Interviewer: Which surface of the target does the binder cover?

Designer: A mostly helical face of an addiction module antidote protein, with an adjoining loop. The structures and binding effects here are a prediction model's presumably reasonable guesses, not measurements.

Interviewer: The target sequence is: MKRHDDAVVEMLRQDPGMALDYLRAAFDELDEQGGEAAFLMALRHVVEAQGGMAVVAERAKVSRESLYRALSPKGNPTLRTMTAVIKATGIQFHDLMHVH

The starting nanobody is: EVQLVESGGGLVQPGGSLRLSCAASGFTLSFFYMYWVRQAPGKGLEWVSEISQSGTTTKYADSVEGRFTISRDNAKNTLYLQMNSLRPEDTAVYYCAKRVRPGPPSPYSSDSRGQGTLVTVSS

Predicted starting complex, target first:
Amino acid sequence: MKRHDDAVVEMLRQDPGMALDYLRAAFDELDEQGGEAAFLMALRHVVEAQGGMAVVAERAKVSRESLYRALSPKGNPTLRTMTAVIKATGIQFHDLMHVH
Amino acid sequence: EVQLVESGGGLVQPGGSLRLSCAASGFTLSFFYMYWVRQAPGKGLEWVSEISQSGTTTKYADSVEGRFTISRDNAKNTLYLQMNSLRPEDTAVYYCAKRVRPGPPSPYSSDSRGQGTLVTVSS
């Protein structure tokens, strides 16, 4: 049971505009130890808040099982899958980069 | 614009106290674990303290435990560091930072840190 996960998802549902800043923060941590898993966790939270696995998988043109596996703690999605999923949540991949 | 702005630094004698503030704008602070880190003159960044999103879990570096208290007021979108019994070795620029997870932030991984506030502890 992941009570932290549930709290973040609910906050994202109540404030959808924070999805980008939340993913940016996770993206900034990506090069640290454990950063890849943390980014997949953050993306899973956004997916859950933005319509859930079934909805996002349909938009990204991937199976629901593939999306679930890709965003799991040990997931290793292709770049194509990750960009498709991010786009399906309404976020441009380019917008994750902090230029300043 | 996403910003963190630190304030409350200054010159204080050993044994004195200061309260630092970190005001967040352009984003909602309650989404994040928050941190204080510091950089002494000529040194690297040192993790000082962390606080969970709700404020229920706090952690401190051994060097400051018992003297510093981290807190947050999510309604005011503000993070605090109460520093008591200050020592000359606490002299540093203090920064706040946000993360999506617990654990010390990398000194080079984020531009979300503020500009810092200088604390000088000297007789």

Numbering is sequential along each chain, without an antibody scheme. How does Pro105Tyr, in the binder's CDR3 loop, fare?

Designer: It ranks far worse. Pro105 only grazes target Glu32, and with tyrosine the binder cannot be placed reliably. Proline may support the loop's shape, or tyrosine may be too bulky.

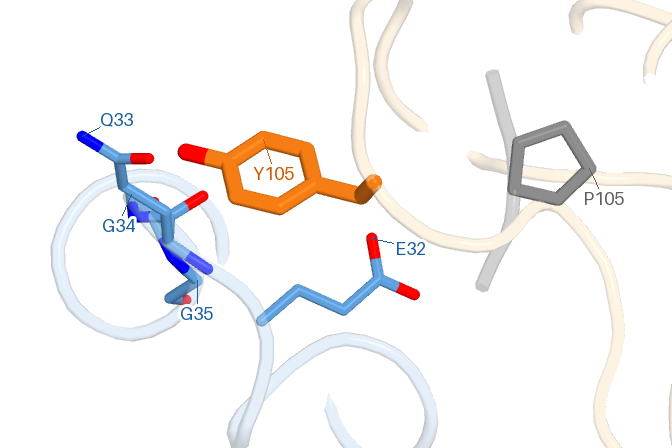
Pro105Tyr overlaid on the earlier pose, with the old side chain gray, the new one orange, and target Glu32 through Gly35 blue. Dashes in these pictures mark polar contacts in a single prediction; the text goes by what most predictions agree on, which may be fewer bonds.

Interviewer: What about Thr28Ile in CDR1?

Designer: It ranks about the same. Isoleucine keeps threonine's contact with target Met18 and also reaches target Asp15, to no evident benefit. The starting design remains the parent sequence, the best so far, against which each candidate is judged.

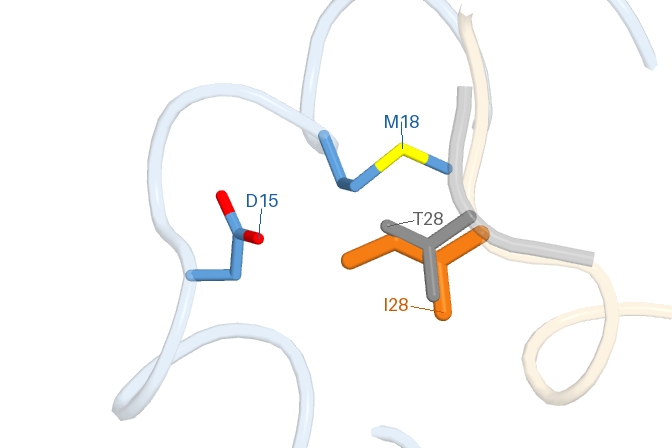
Thr28Ile beside target Asp15 and Met18.

Interviewer: And Ser52Asp in CDR2?

Designer: This candidate ranks better and becomes the parent sequence. The mutation adds a negative charge, but neither residue holds a steady target contact here, so the contacts don't explain the gain.

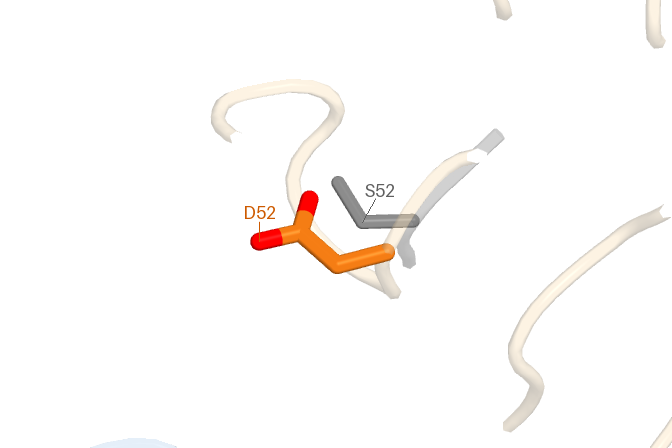
Ser52Asp, with no target residue close enough to draw.

Interviewer: What happens with Phe31Ile in CDR1 and Asp111Asn in CDR3?

Designer: Together they rank far better, and both carry forward. Ile31 keeps phenylalanine's contacts with target Met11, Leu12 and Met18 and adds Val8 and Tyr22, although binder Phe32 leaves Met18. A branched side chain may fit this hydrophobic patch better than a flat ring. Position 111, previously without steady contact, loses its charge and brushes target Asp28, possibly easing repulsion. Either mutation could contribute.

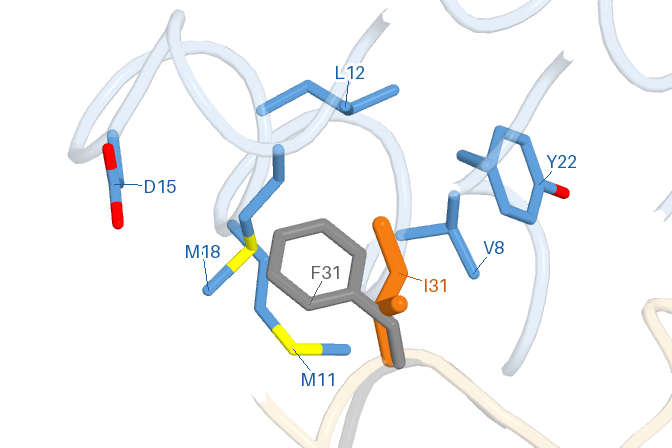
Phe31Ile among target Val8, Met11, Leu12, Met18 and Tyr22.

Interviewer: How about Phe27Asn in CDR1 with Val100Trp in CDR3?

Designer: The ranking hardly moves, so neither is kept. Asn27 gives up the ring's contact with target Asp21. Trp100 covers target Tyr22, Ala25, Ala26 and Met41 as valine does, adding Ala38 and Ala42. The binder shifts, bringing its Val2 and Thr28 onto target Asp21, but Ile31 and Phe32 lose some packing and Arg99 loses its salt bridge to target Glu32. Gains and losses may cancel.

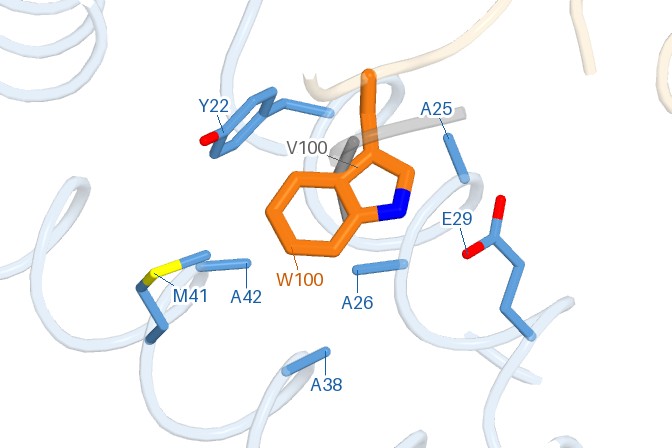
Val100Trp with target Tyr22, Ala25, Ala26, Ala38, Met41 and Ala42.

Interviewer: And Phe32Leu in CDR1 with Arg101His in CDR3?

Designer: They are predicted to destabilize the complex. Leu32 still meets target Ala25 but loses Tyr22. Arg101 forms salt bridges with target Glu29 and Glu32 and hydrogen bonds to the backbone of Gln33 and Gly34; the shorter histidine replaces that network with a hydrogen bond to Glu29. A new salt bridge from binder Lys98 to target Asp28 apparently fails to compensate.

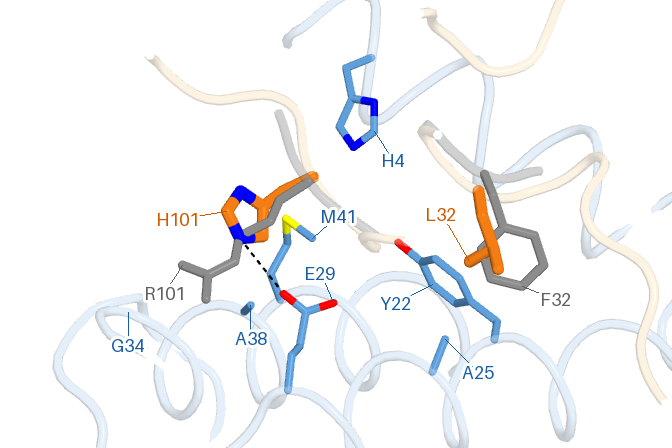
Arg101His and Phe32Leu with target Tyr22, Ala25, Glu29, Ala38 and Met41.

Interviewer: What do Ser30Gln in CDR1 and Arg99Asn in CDR3 do?

Designer: That candidate ranks far worse. Gln30 sits more firmly on target Met11 than serine, but neutral Asn99 cannot make arginine's salt bridges to target Glu29 and Glu32. Binder Val100 also loses its backbone hydrogen bond to Glu29, and Arg101 its bridge to Glu32. Lost charge pairing is a plausible cause, though neither mutation is isolated.

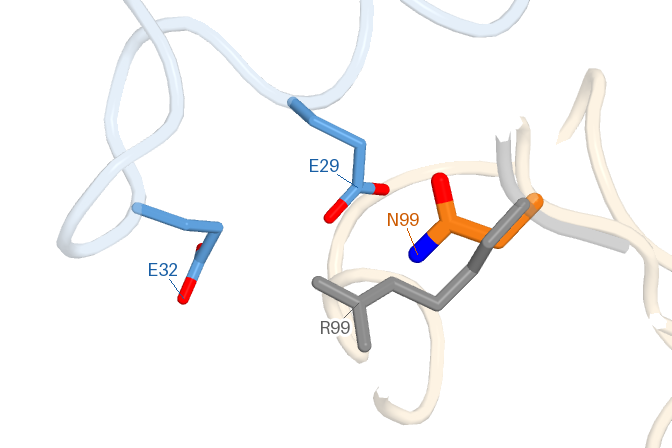
Arg99Asn beside target Glu29 and Glu32.

Interviewer: Gln53Val in CDR2, together with Ser106Lys in CDR3?

Designer: Predicted stability is essentially unchanged. Valine rests on target His4 and Met11, where glutamine only skims His4 and Val8. Lys106 lies against target Glu32 as serine does, without forming a salt bridge. The parent sequence stays.

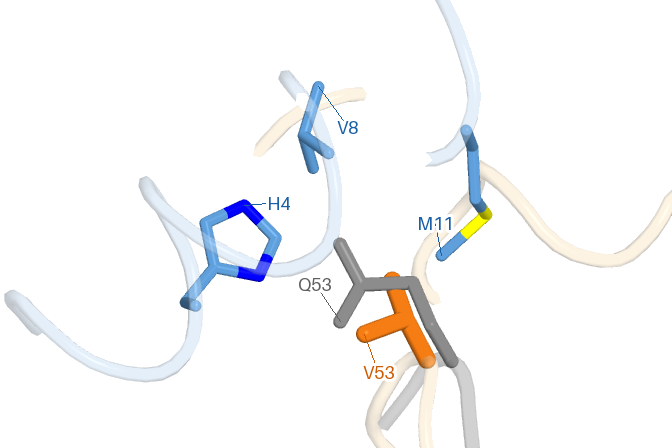
Gln53Val with target His4, Val8 and Met11.

Interviewer: What does Arg101Ala do alone?

Designer: It ranks worse. Alanine scarcely reaches target Glu29 and Ala38, and the salt bridges and hydrogen bonds to the loop backbone disappear. This single mutation suggests that arginine's reach and charge matter here.

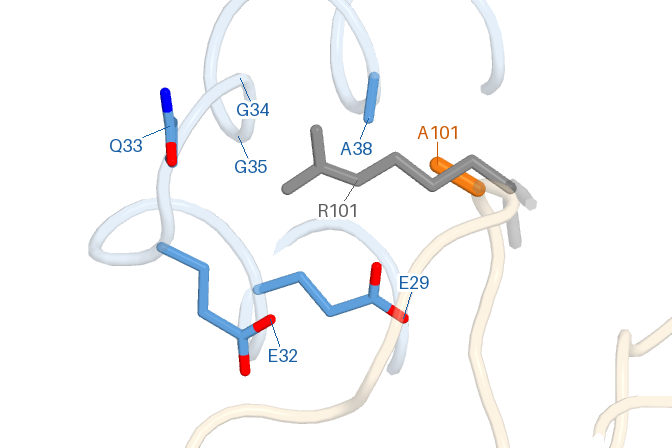
Arg101Ala with target Glu29, Glu32, Gln33, Gly34 and Ala38.

Interviewer: And Phe27His with Tyr33Trp, both in CDR1?

Designer: They rank level with the parent sequence and are not kept. Position 27 still leans on target Asp21, and position 33 on target His4. Exchanging one ring for another seems to preserve that packing.

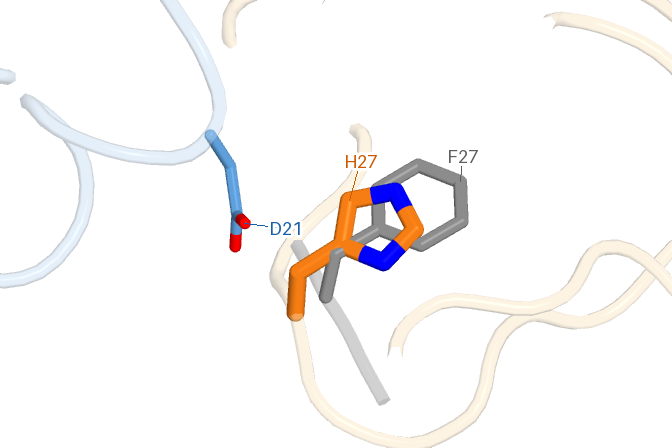
Phe27His beside target Asp21.

Interviewer: How does Arg101Thr compare with the parent sequence?

Designer: It ranks worse. Threonine hydrogen bonds to target Glu29 and touches Ala38, but loses the salt bridges and the bonds to the target's loop backbone. A small polar group apparently cannot replace arginine's long, charged side chain.

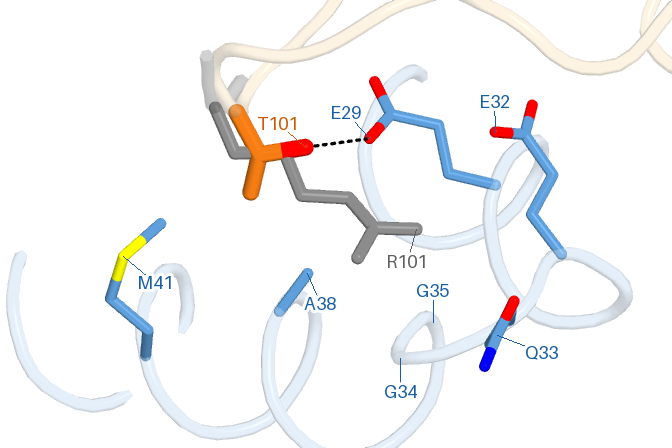
Arg101Thr with target Glu29, Glu32, Gln33, Gly34 and Ala38.

Interviewer: What about Ile31Arg with Pro105Ser?

Designer: The prediction is a greatly destabilized complex, with no dependable pose. Arginine puts a charge where isoleucine meets the target's hydrophobic patch, while serine may loosen CDR3. Either could be responsible.

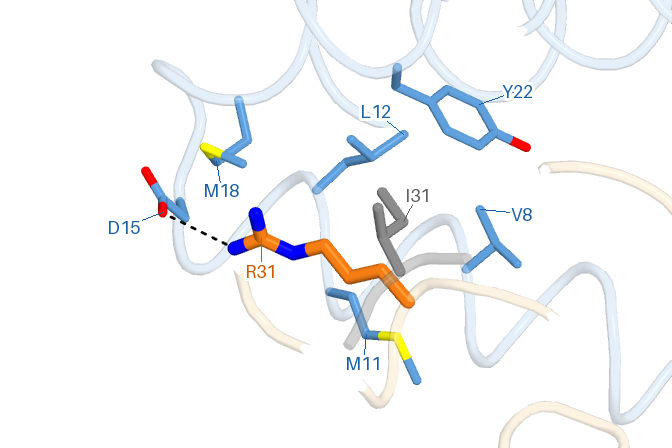
Ile31Arg with target Val8, Met11, Leu12, Met18 and Tyr22.

Interviewer: And Ser109Gly in CDR3?

Designer: It makes no real difference to the ranking and is left out. A glancing contact with target Asp28 gives way to one with Glu32, suggesting a peripheral position.

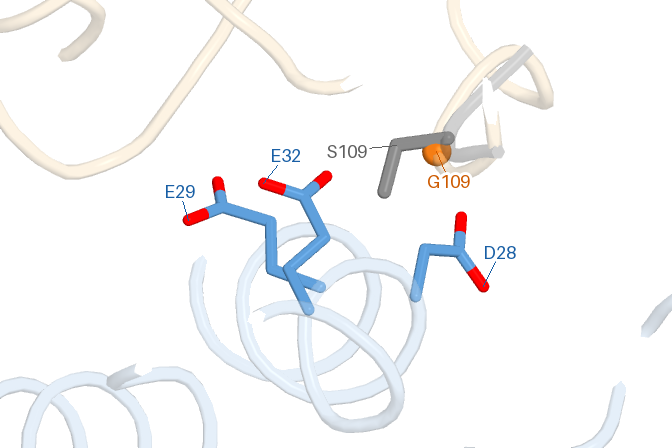
Ser109Gly near target Asp28, Glu29 and Glu32.

Interviewer: How does Phe32Glu fare?

Designer: It ranks far worse, and the binder's placement becomes uncertain. Phenylalanine lies against target Tyr22 and Ala25. Glutamate removes that ring and would bring negative charge near target Asp21 and Glu29, probably a poor match on both counts.

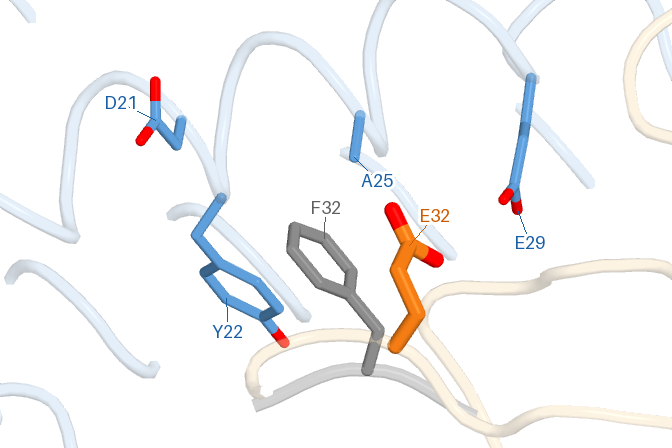
Phe32Glu with target Asp21, Tyr22, Ala25 and Glu29.

Interviewer: What happens with Ile31Phe and Ser106Gly?

Designer: They are predicted to destabilize the complex greatly. Phe31 loses target Val8 and Tyr22, while Gly106 trades packing on target Glu32 for a backbone hydrogen bond. This fits a preference for isoleucine at 31, although glycine's flexibility could also be costly.

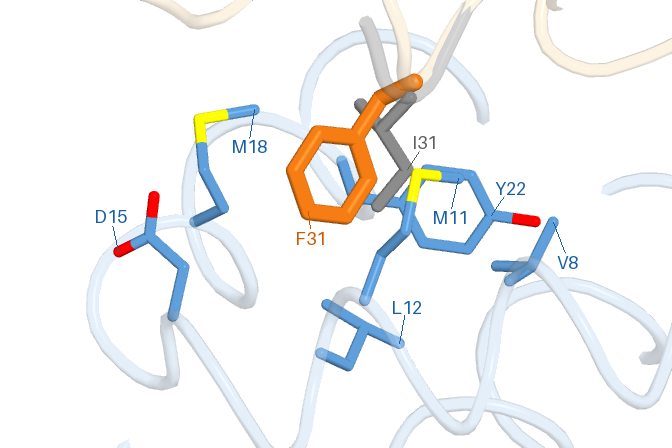
Ile31Phe among target Val8, Met11, Leu12, Met18 and Tyr22.

Interviewer: And Phe32Ile with Asp52His?

Designer: This pair ranks far worse. Ile32 keeps target Tyr22 but loses Ala25, the reverse of leucine, so the ring may be needed to span both. In the current parent sequence Asp52 hydrogen bonds to target His4, whereas His52 has no lasting contact. Both losses may count.

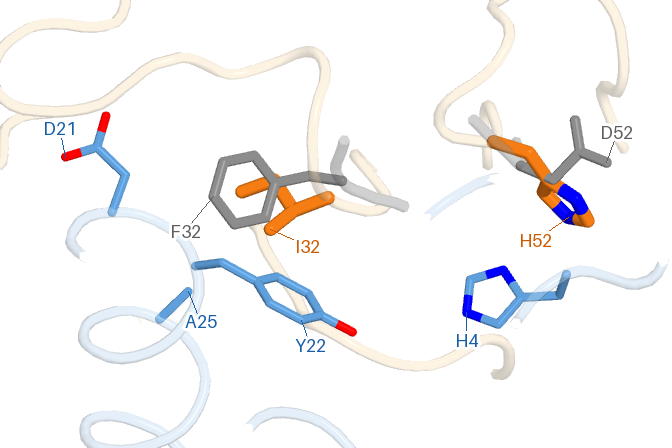
Phe32Ile and Asp52His with target His4, Asp21, Tyr22 and Ala25.

Interviewer: What about Ile31Val with Arg99Lys?

Designer: The candidate ranks far worse, conservative as both mutations are. The shorter valine misses target Val8 and Leu12. Lysine keeps the salt bridge to target Glu32 but not to Glu29, and binder Arg101 loses its hydrogen bond to target Gly34. Similar hydrophobicity and charge seem insufficient without matching shape.

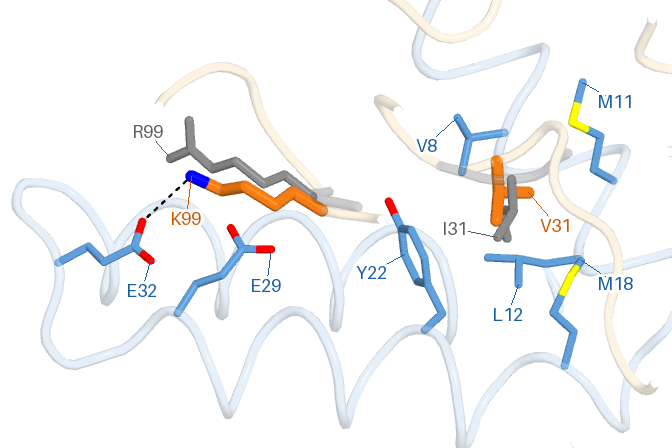
Ile31Val and Arg99Lys with target Val8, Leu12, Tyr22, Glu29 and Glu32.

Interviewer: And Arg99Ser with Val100Leu?

Designer: Strong destabilization is predicted, and no reliable pose emerges. Serine cannot supply arginine's salt bridges, and leucine may fit poorly against target Ala25 and Ala26. Bulk alone is an unlikely explanation, since the candidate carrying Trp100 holds its rank.

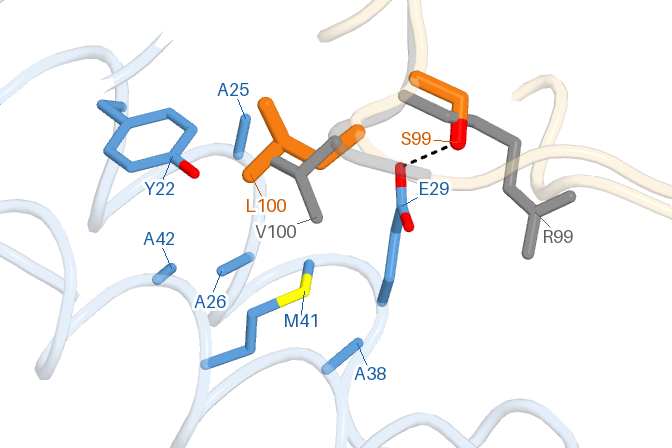
Val100Leu and Arg99Ser with target Tyr22, Ala25, Ala26, Glu29 and Met41.

Interviewer: What do Tyr33Phe in CDR1 and Ser54Asp in CDR2 do?

Designer: They rank better, and both are kept. Phe33 retains the packing on target His4 without tyrosine's hydroxyl. Where Ser54 has no steady contact, Asp54 forms a salt bridge with target Arg3, and binder Asp52 now joins it. That charge pairing plausibly helps, though the mutations' effects cannot be separated.

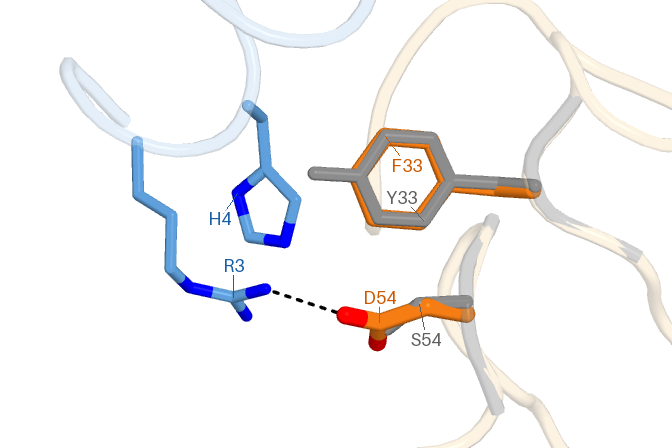
Tyr33Phe and Ser54Asp beside target Arg3 and His4.

Interviewer: Which candidate ranks best overall?

Designer: That one, which carries Phe31Ile, Tyr33Phe, Ser52Asp, Ser54Asp and Asp111Asn. It ranks far better than the start, and its interface is confidently predicted.

Its sequence is: EVQLVESGGGLVQPGGSLRLSCAASGFTLSIFFMYWVRQAPGKGLEWVSEIDQDGTTTKYADSVEGRFTISRDNAKNTLYLQMNSLRPEDTAVYYCAKRVRPGPPSPYSSNSRGQGTLVTVSS

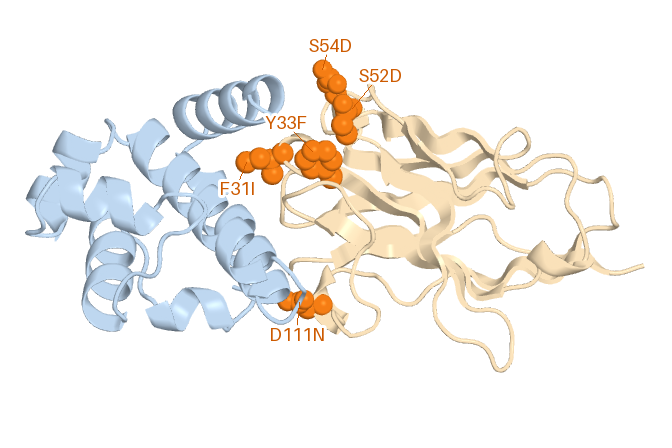
The final complex, with the target pale blue, the binder pale orange, and side chains that differ from the start as orange spheres.

Interviewer: So what does this target want from a binder?

Designer: The predictions favor a closely fitted hydrophobic center with complementary charges on either side. In the center, binder Ile31 fits the patch formed by target Val8, Met11, Leu12, Met18 and Tyr22. The aromatic Phe32 spans target Tyr22 and Ala25, and Val100 extends the nonpolar contact to target Ala26 and Met41.

On one side, they favor arginines at binder positions 99 and 101, pairing with target Glu29 and Glu32, with Arg101 also reaching the loop backbone. On the other, they favor aspartates at 52 and 54 facing target Arg3, and a ring at 33 against target His4.

Binder positions 27, 28, 53 and 109 appear more tolerant, and extra contact alone need not improve the ranking. Single mutations argue against shortening Arg101, putting an acid at 32 or replacing Pro105 with tyrosine. Paired mutations suggest, less directly, avoiding a charged, aromatic or smaller residue at 31 and substitutes for Arg99.